A nanobody against the cupin fold protein WbuC

An arginine on a loop of the target is the most distinctive residue of this site, because the starting nanobody presents it with both an acidic side chain and a basic one. The target is a WbuC cupin domain-containing metalloprotein from Lentisphaerota, and the sequence used may be a single domain of it. Nothing here rests on binding measurements; every structure and every effect is a prediction.

The target sequence is: MKIIDHEKLEELGALAVQAPRKRTHCNLHESLDAPIQRLCVTGEKETVFPPHRHRDKWELSVILKGRASVYIYHEDGSVKESFEMIPGGEALSAIEIPEGIWHNYVFRESGTTLLEVKKGPFTPIAPEDTAPFAGVKPA

The starting nanobody is: EVQLVESGGGLVQAGGSLRLFCAASGFTLSDDNTAWLRQAPGKRREWVALIVPDGSTAYADSVKDRFTISRDNAKNTVSLQMNSLKPEDTAIYFCARYDGSIYQLWGQGTQVTVSS

Folding the sequences together gives this model.
């Protein structure tokens, strides 16, 4: 049994602040071979999430703590649409991003945590599927 | 200053074996993912193997059961054992630091040529 309670979220926040990239992960999936990947990603406002796509994987993101923006991009790097994510609030609590869609997240509060669910098994993103236009990151 | 340096490439006959090495300086390899990728002539760069901080590994289908990635934390190196090599394994092999979203740092590459 794996539990993500308030104490765990505070722990992840403290780890993220101390990390060189201001980001930490907590894996809920058993291994890289798991048929469904489940993990928490915790970060800071300065944490960098470059735009990327998963060619053959949907991605469900659920915000557990804090506040985030999600950006959807055209192939040329321009912003197609954006959404705000806040737990249990007036903004989105969750978003499922279809396969092949360029996207990223911007954390708007310290200790923001997303629960991500993705099709498994784990495969690293191909270099061409991490956007060379990372400098197009909205504020 | 951070850097990755590949070595161990060369010419080998089909069916042979070769071991590549990737040495890191300026950072600790076990703090992040390390990937091996390859680029064949006229092809896009593709990943072949990955090792994550806890020691778990993943392989591309084309090399599964033939290639083995391993990490030596004491030497701060990652290696790729390549067995049963085929002409289609001919490529420049790169090691890279991979954070789950982006390849942050690349080595210069080492050439592997598999003759028929």
């Amino acid at each position: 049994m794996k539990i993500i309670d308030h104490e765990k979220l505070e722990e992840l926040g403290a780890l993220a602040v101390q990390a060189p990239r201001k980001r930490t992960h907590c894996n809920l999936h058993e291994s890289l071979d798991a048929p469904i990947q489940r993990l928490c990603v915790t970060g800071e406002k300065e944490t960098v999430f470059p735009p990327h796509r998963h060619r053959d994987k949907w991605e469900l993101s659920v915000i557990l703590k804090g506040r985030a923006s999600v950006y959807i991009y055209h192939e040329d790097g321009s912003v197609k649409e954006s959404f705000e994510m806040i737990p249990g609030g007036e903004a989105l609590s969750a978003i499922e991003i279809p396969e092949g869609i360029w996207h990223n997240y911007v954390f708007r509060e310290s200790g923001t945590t997303l629960l991500e669910v993705k099709k498994g098994p784990f495969t690293p993103i191909a270099p061409e599927d991490t956007a060379p236009f990372a400098g197009v990151k909205p504020a | 200053e951070v850097q990755l340096v590949e070595s161990g490439g060369g010419l080998v006959q089909a069916g042979g074996s070769l071991r590549l090495f990737c040495a890191a300086s300026g950072f600790t390899l076990s703090d992040d993912n390390t990937a091996w990728l390859r680029q064949a002539p006229g092809k896009r760069r593709e990943w072949v193997a990955l090792i994550v901080p806890d020691g778990s590994t993943a392989y591309a289908d084309s090399v599964k059961d033939r290639f083995t990635i391993s990490r030596d934390n004491a030497k701060n190196t990652v290696s790729l054992q390549m067995n049963s090599l085929k002409p289609e394994d001919t490529a420049i092999y790169f090691c890279a630091r991979y954070d789950g979203s982006i390849y942050q740092l690349w080595g210069q590459g080492t050439q592997v040529t598999v003759s028929s």

Residues are numbered sequentially along each chain, not by an antibody scheme. The arginine is target Arg21, which forms a salt bridge with Asp32 of the binder's CDR1 and lies near Arg97 of CDR3. Much of the remaining site is the target stretch from Phe122 to Thr130, met by CDR3 and the framework, while CDR2 rests against target Leu32. Each mutant is compared with the template, the best design so far, which at first is the starting nanobody.

Tyr98Gly, in CDR3, is predicted to be deleterious. The tyrosine lies against target Pro124 and hydrogen bonds to the backbone of Ile125. With glycine the nanobody cannot be placed reliably on the target, so there are no new contacts to read. Losing the ring, the hydroxyl or some of the loop's stiffness could each contribute.

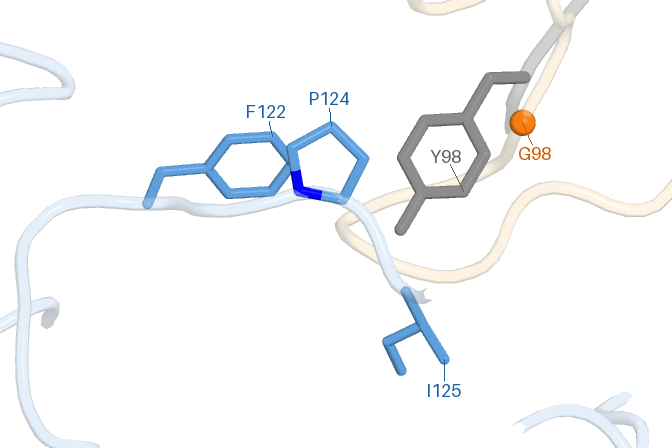
Tyr98Gly beside target Phe122, Pro124 and Ile125, with the old side chain in gray, the new one in orange and the target's residues in blue. These views use one predicted model apiece and draw its polar contacts as dashes; the text follows the consensus of the predictions, so the two can differ.

Asp99Arg, at the next CDR3 position, is predicted to be neutral. The aspartate forms a salt bridge with target Arg23, whereas the arginine lies along target Arg21, close to a charge of its own sign. One would expect that to cost something. The new surface contact may compensate, but the contacts do not really explain the tolerance. The template keeps Asp99.

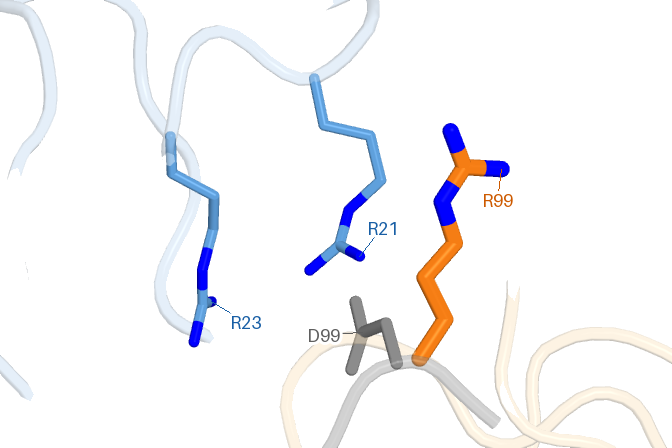
Asp99Arg with target Arg21 and Arg23.

Tyr98Phe underperforms in silico. Phenylalanine retains the kind of ring that covers target Pro124 and lacks only the hydroxyl, yet the model no longer settles on a trustworthy complex. This points to the hydroxyl, the likely donor to the Ile125 backbone, as an important part of the tyrosine.

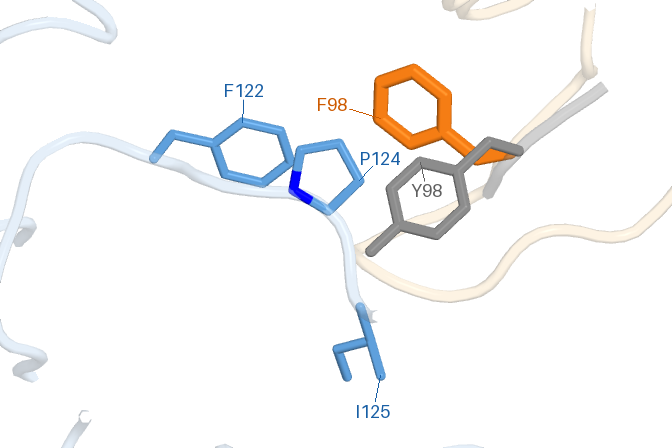
Tyr98Phe near target Phe122, Pro124 and Ile125.

The CDR3 swap Arg97Gly ranks worse. Binder Arg97 sits close to target Arg21, so removing it might seem to relieve a repulsion, but the mutant's position on the target becomes uncertain. The contacts offer no explanation. Perhaps the arginine supports the base of CDR3, or glycine leaves the loop too mobile.

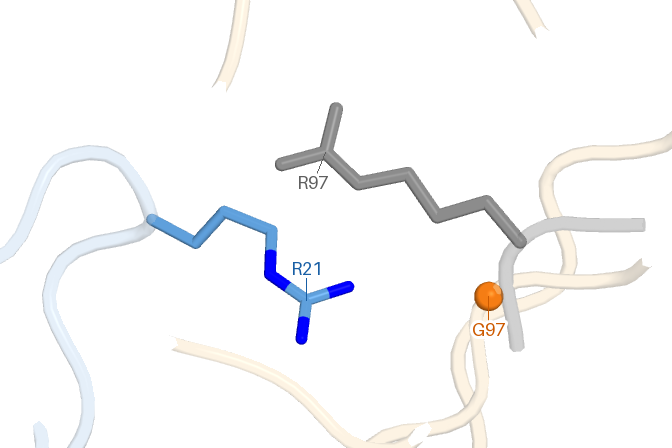
Arg97Gly and target Arg21.

Tyr103Arg, also in CDR3, is predicted to be deleterious. This tyrosine hydrogen bonds to the backbone of target Ile125 and lies against both Ile125 and Pro127. The arginine mutant yields no dependable binding geometry. A flexible, charged side chain is presumably a poor substitute for a flat ring on this nonpolar patch, and the template stays as it is.

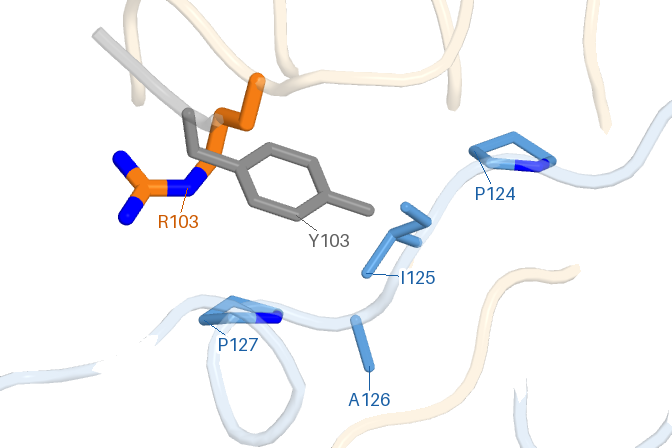
Tyr103Arg alongside target Pro124, Ile125, Ala126 and Pro127.

With Gln104Asp in CDR3, the ranking is about unchanged. The glutamine only grazes target Arg21, and the aspartate makes a salt bridge with it. The charges are complementary, but an exposed ion pair may gain little more than it pays to shed water. The swap is not carried forward.

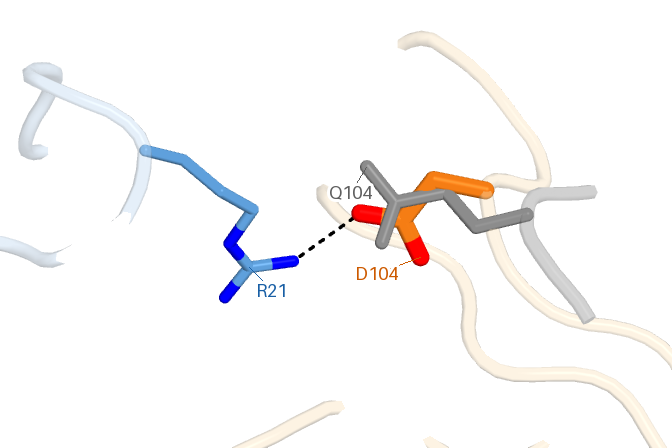
Gln104Asp next to target Arg21.

In CDR2, Ser56His underperforms the template in silico. The small serine rests against target Leu32. With histidine the complex is too uncertain to interpret, so I cannot say what the imidazole does badly, and the serine stays.

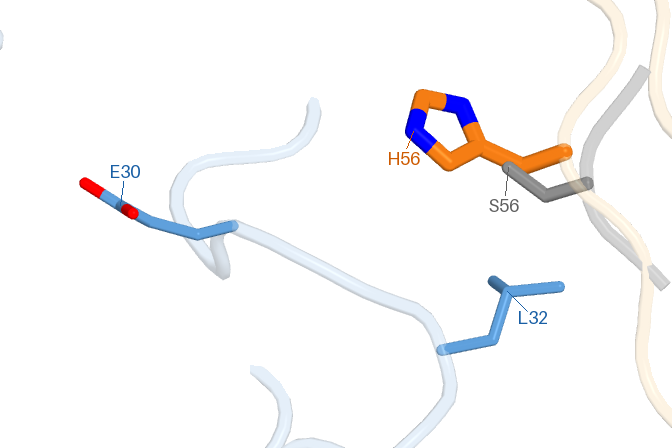
Ser56His with target Glu30 and Leu32.

Tyr98Gln ranks worse. Glutamine can donate a hydrogen bond, but it has neither the tyrosine's reach nor its flat face for target Pro124, and no reliable placement emerges. Taken with glycine and phenylalanine, this suggests that the position needs the ring and the hydroxyl together.

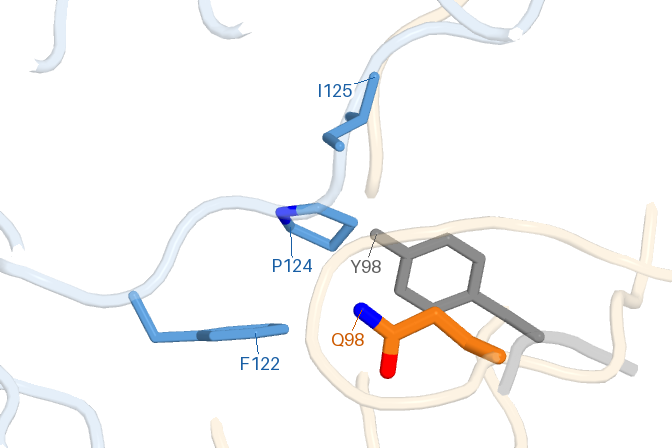
Tyr98Gln facing target Phe122, Pro124 and Ile125.

Ser56Glu is predicted to be beneficial. Where serine simply touches target Leu32, glutamate lies along Ser31 and Leu32 and hydrogen bonds to the Leu32 backbone. A carboxylate is a good acceptor for an exposed loop amide, and that anchoring plausibly helps. Elsewhere, framework Arg44 gains a salt bridge with target Glu128 and binder Val52 loses its contact with Leu32, so the effect may not be purely local. This mutant becomes the template.

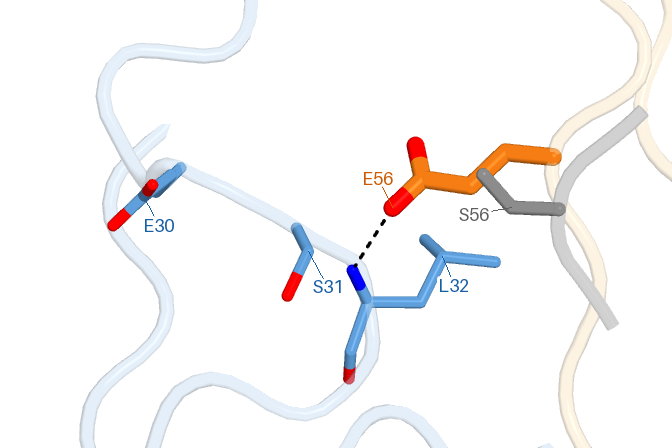
Ser56Glu by target Glu30, Ser31 and Leu32.

Gly100Phe, in the middle of CDR3, outperforms that template in silico. The glycine hardly reaches the target, just brushing Ile125, while the phenylalanine settles against target Arg23, Thr24, His25 and Val41. The ring appears to fill unused space, and it suits both the nonpolar valine and the long arginine side chain. Binder Ser101 now touches target His52 and Val52 regains Leu32, though binder Asp99 no longer leans on Arg21. The template now carries Glu56 and Phe100.

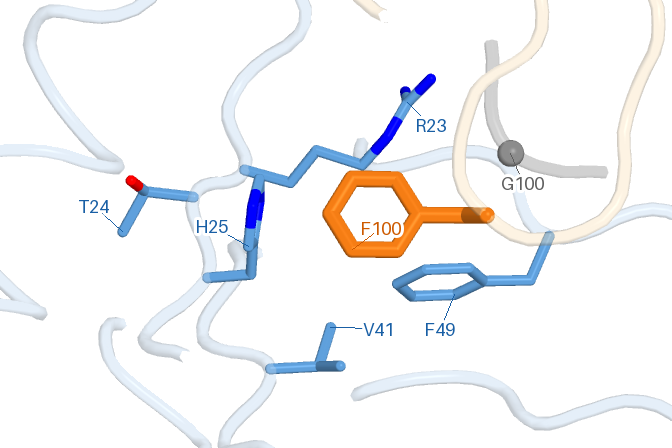
Gly100Phe among target Arg23, Thr24, His25, Val41 and Phe49.

The CDR2 swap Thr57Ile is predicted to be neutral. Threonine and isoleucine alike make only glancing contact with target Leu32. A more hydrophobic side chain probably has little to offer where so little of it meets the target, and Thr57 is retained.

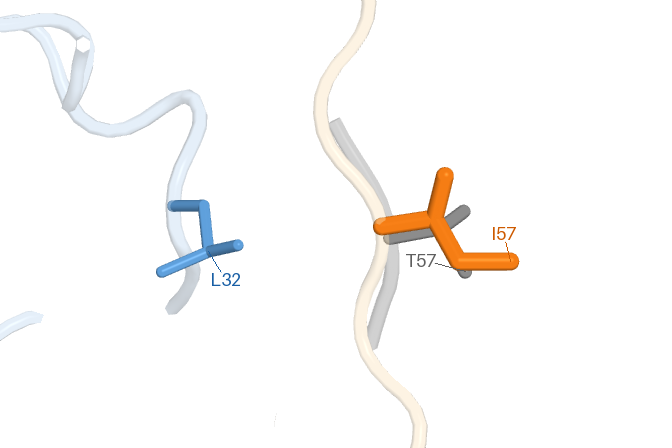
Thr57Ile near target Leu32.

Gln104Glu ranks better. In the current template the glutamine hydrogen bonds to target Arg21, and glutamate turns that into a salt bridge with almost no change of shape. Binder Asp99 also comes back against Arg21. Aspartate made a salt bridge here without benefit, so the extra methylene may give a better geometry, although aspartate was tried on an earlier template and the comparison is imperfect. Glu104 joins the template.

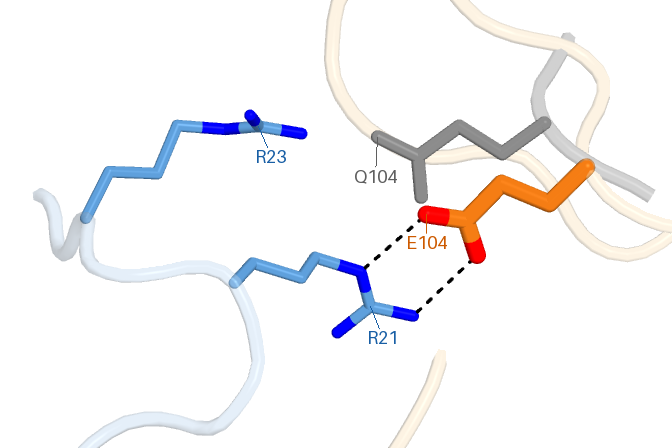
Gln104Glu with target Arg21 and Arg23.

Glu104Tyr is predicted to be deleterious. The tyrosine lies against target Arg21, as aromatic rings often do, but the salt bridge is gone. Binder Leu50 picks up target Pro124, and binder Arg97 is no longer close to Arg21, yet these changes do not make up the difference. The arginine seems better served by a well-placed charge than by a ring.

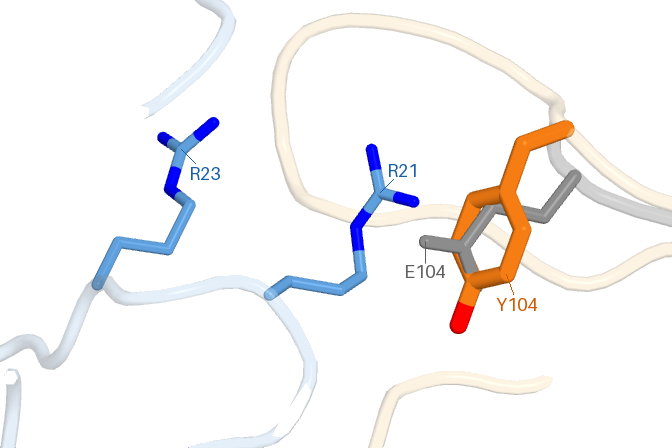
Glu104Tyr beside target Arg21 and Arg23.

Glu104Pro also underperforms in silico. Proline gives up the salt bridge to target Arg21 and makes no persistent contact with the target in its place. It may constrain the CDR3 backbone too, but the lost ion pair is the simplest reading that covers tyrosine as well. Glu104 stays.

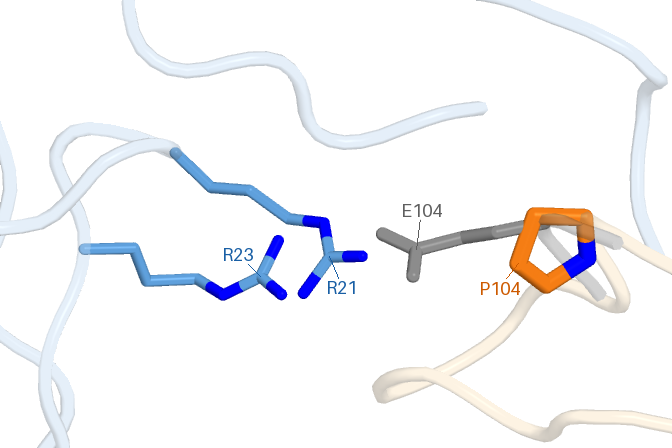
Glu104Pro and target Arg21 and Arg23.

Tyr98Phe, now made on the template with Glu56, Phe100 and Glu104, ranks far worse. This time the contacts can be read: the ring touches target Phe122 instead of Pro124, the hydrogen bond to the Ile125 backbone is lost, and binder Leu50 gains contact with Pro124. The hydroxyl apparently holds the ring in register, and the gains made elsewhere do not make it dispensable. The template keeps its tyrosine.

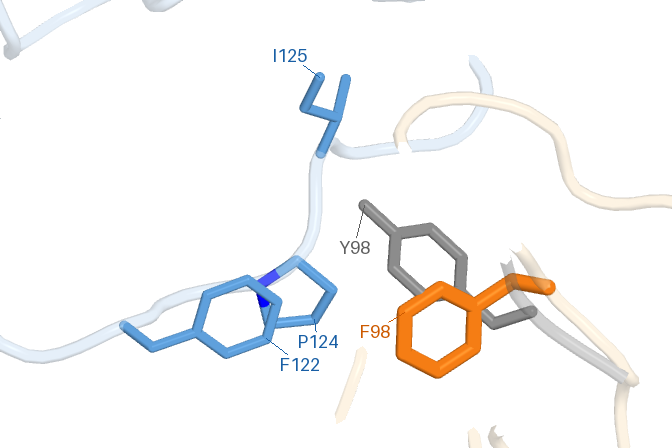
Tyr98Phe with target Phe122, Pro124 and Ile125.

Glu56Tyr ranks about level with the template. Tyrosine gives up the glutamate's contact with target Ser31 and its hydrogen bond to Leu32, and instead touches Leu32, Asp33 and Phe122 and hydrogen bonds to the Phe122 backbone. Framework Trp47 gains a hydrogen bond to the backbone of target Pro124, and Leu50 also meets that proline. Bulk alone is therefore unlikely to explain the histidine result. Glutamate and tyrosine both reach the target's main chain, which may be what counts here. Glu56 is retained.

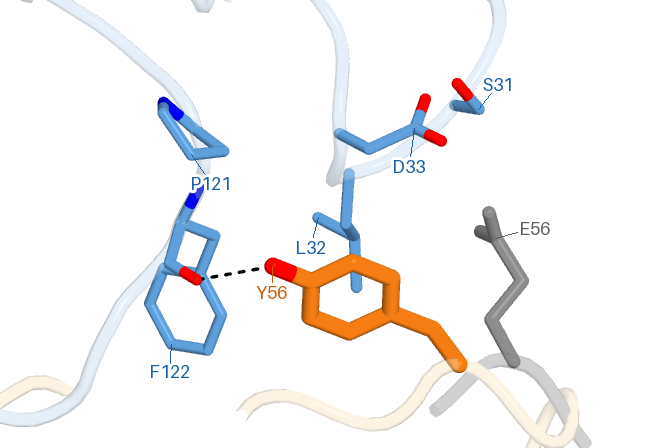
Glu56Tyr amid target Ser31, Leu32, Asp33, Pro121 and Phe122.

The best design overall combines Ser56Glu, Gly100Phe and Gln104Glu. It ranks far better than the starting nanobody, and its interface is predicted with confidence.

Its sequence is: EVQLVESGGGLVQAGGSLRLFCAASGFTLSDDNTAWLRQAPGKRREWVALIVPDGETAYADSVKDRFTISRDNAKNTVSLQMNSLKPEDTAIYFCARYDFSIYELWGQGTQVTVSS

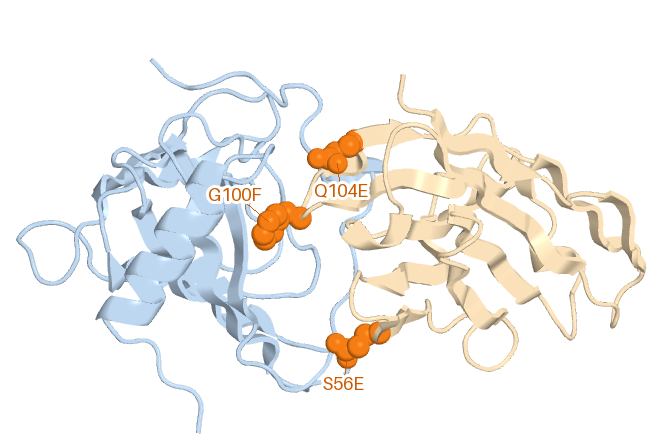
The whole final complex, with the target in pale blue, the binder in pale orange and the side chains that differ from the start as orange spheres.

The predictions favor a binder that meets the target's Pro124 to Pro127 stretch with tyrosines at 98 and 103, each offering a flat ring and a hydrogen bond to the Ile125 backbone. Around them, binder Leu37, Arg45 and Trp106 cover target Pro127, Trp47 covers Thr123 and Pro124, Leu50 meets Phe122, and Arg44 pairs with Glu128, although none of these was varied.

At the basic patch of target Arg21 and Arg23, the predictions favor glutamate at binder position 104 and a phenylalanine ring at 100, which rests on Arg23 and Val41 in the final complex. Binder Asp32 and Asp99 add salt bridges, though position 99 tolerated a charge reversal in the starting design. Near target Leu32, position 56 does best with a side chain that can hydrogen bond to the main chain, either glutamate or tyrosine, while isoleucine at 57 adds nothing.

The predictions argue against replacing Tyr98, even with phenylalanine, and against arginine at 103, histidine at 56, and tyrosine or proline at 104. They also argue against trimming Arg97 to glycine, however unfavorable its charge looks beside target Arg21.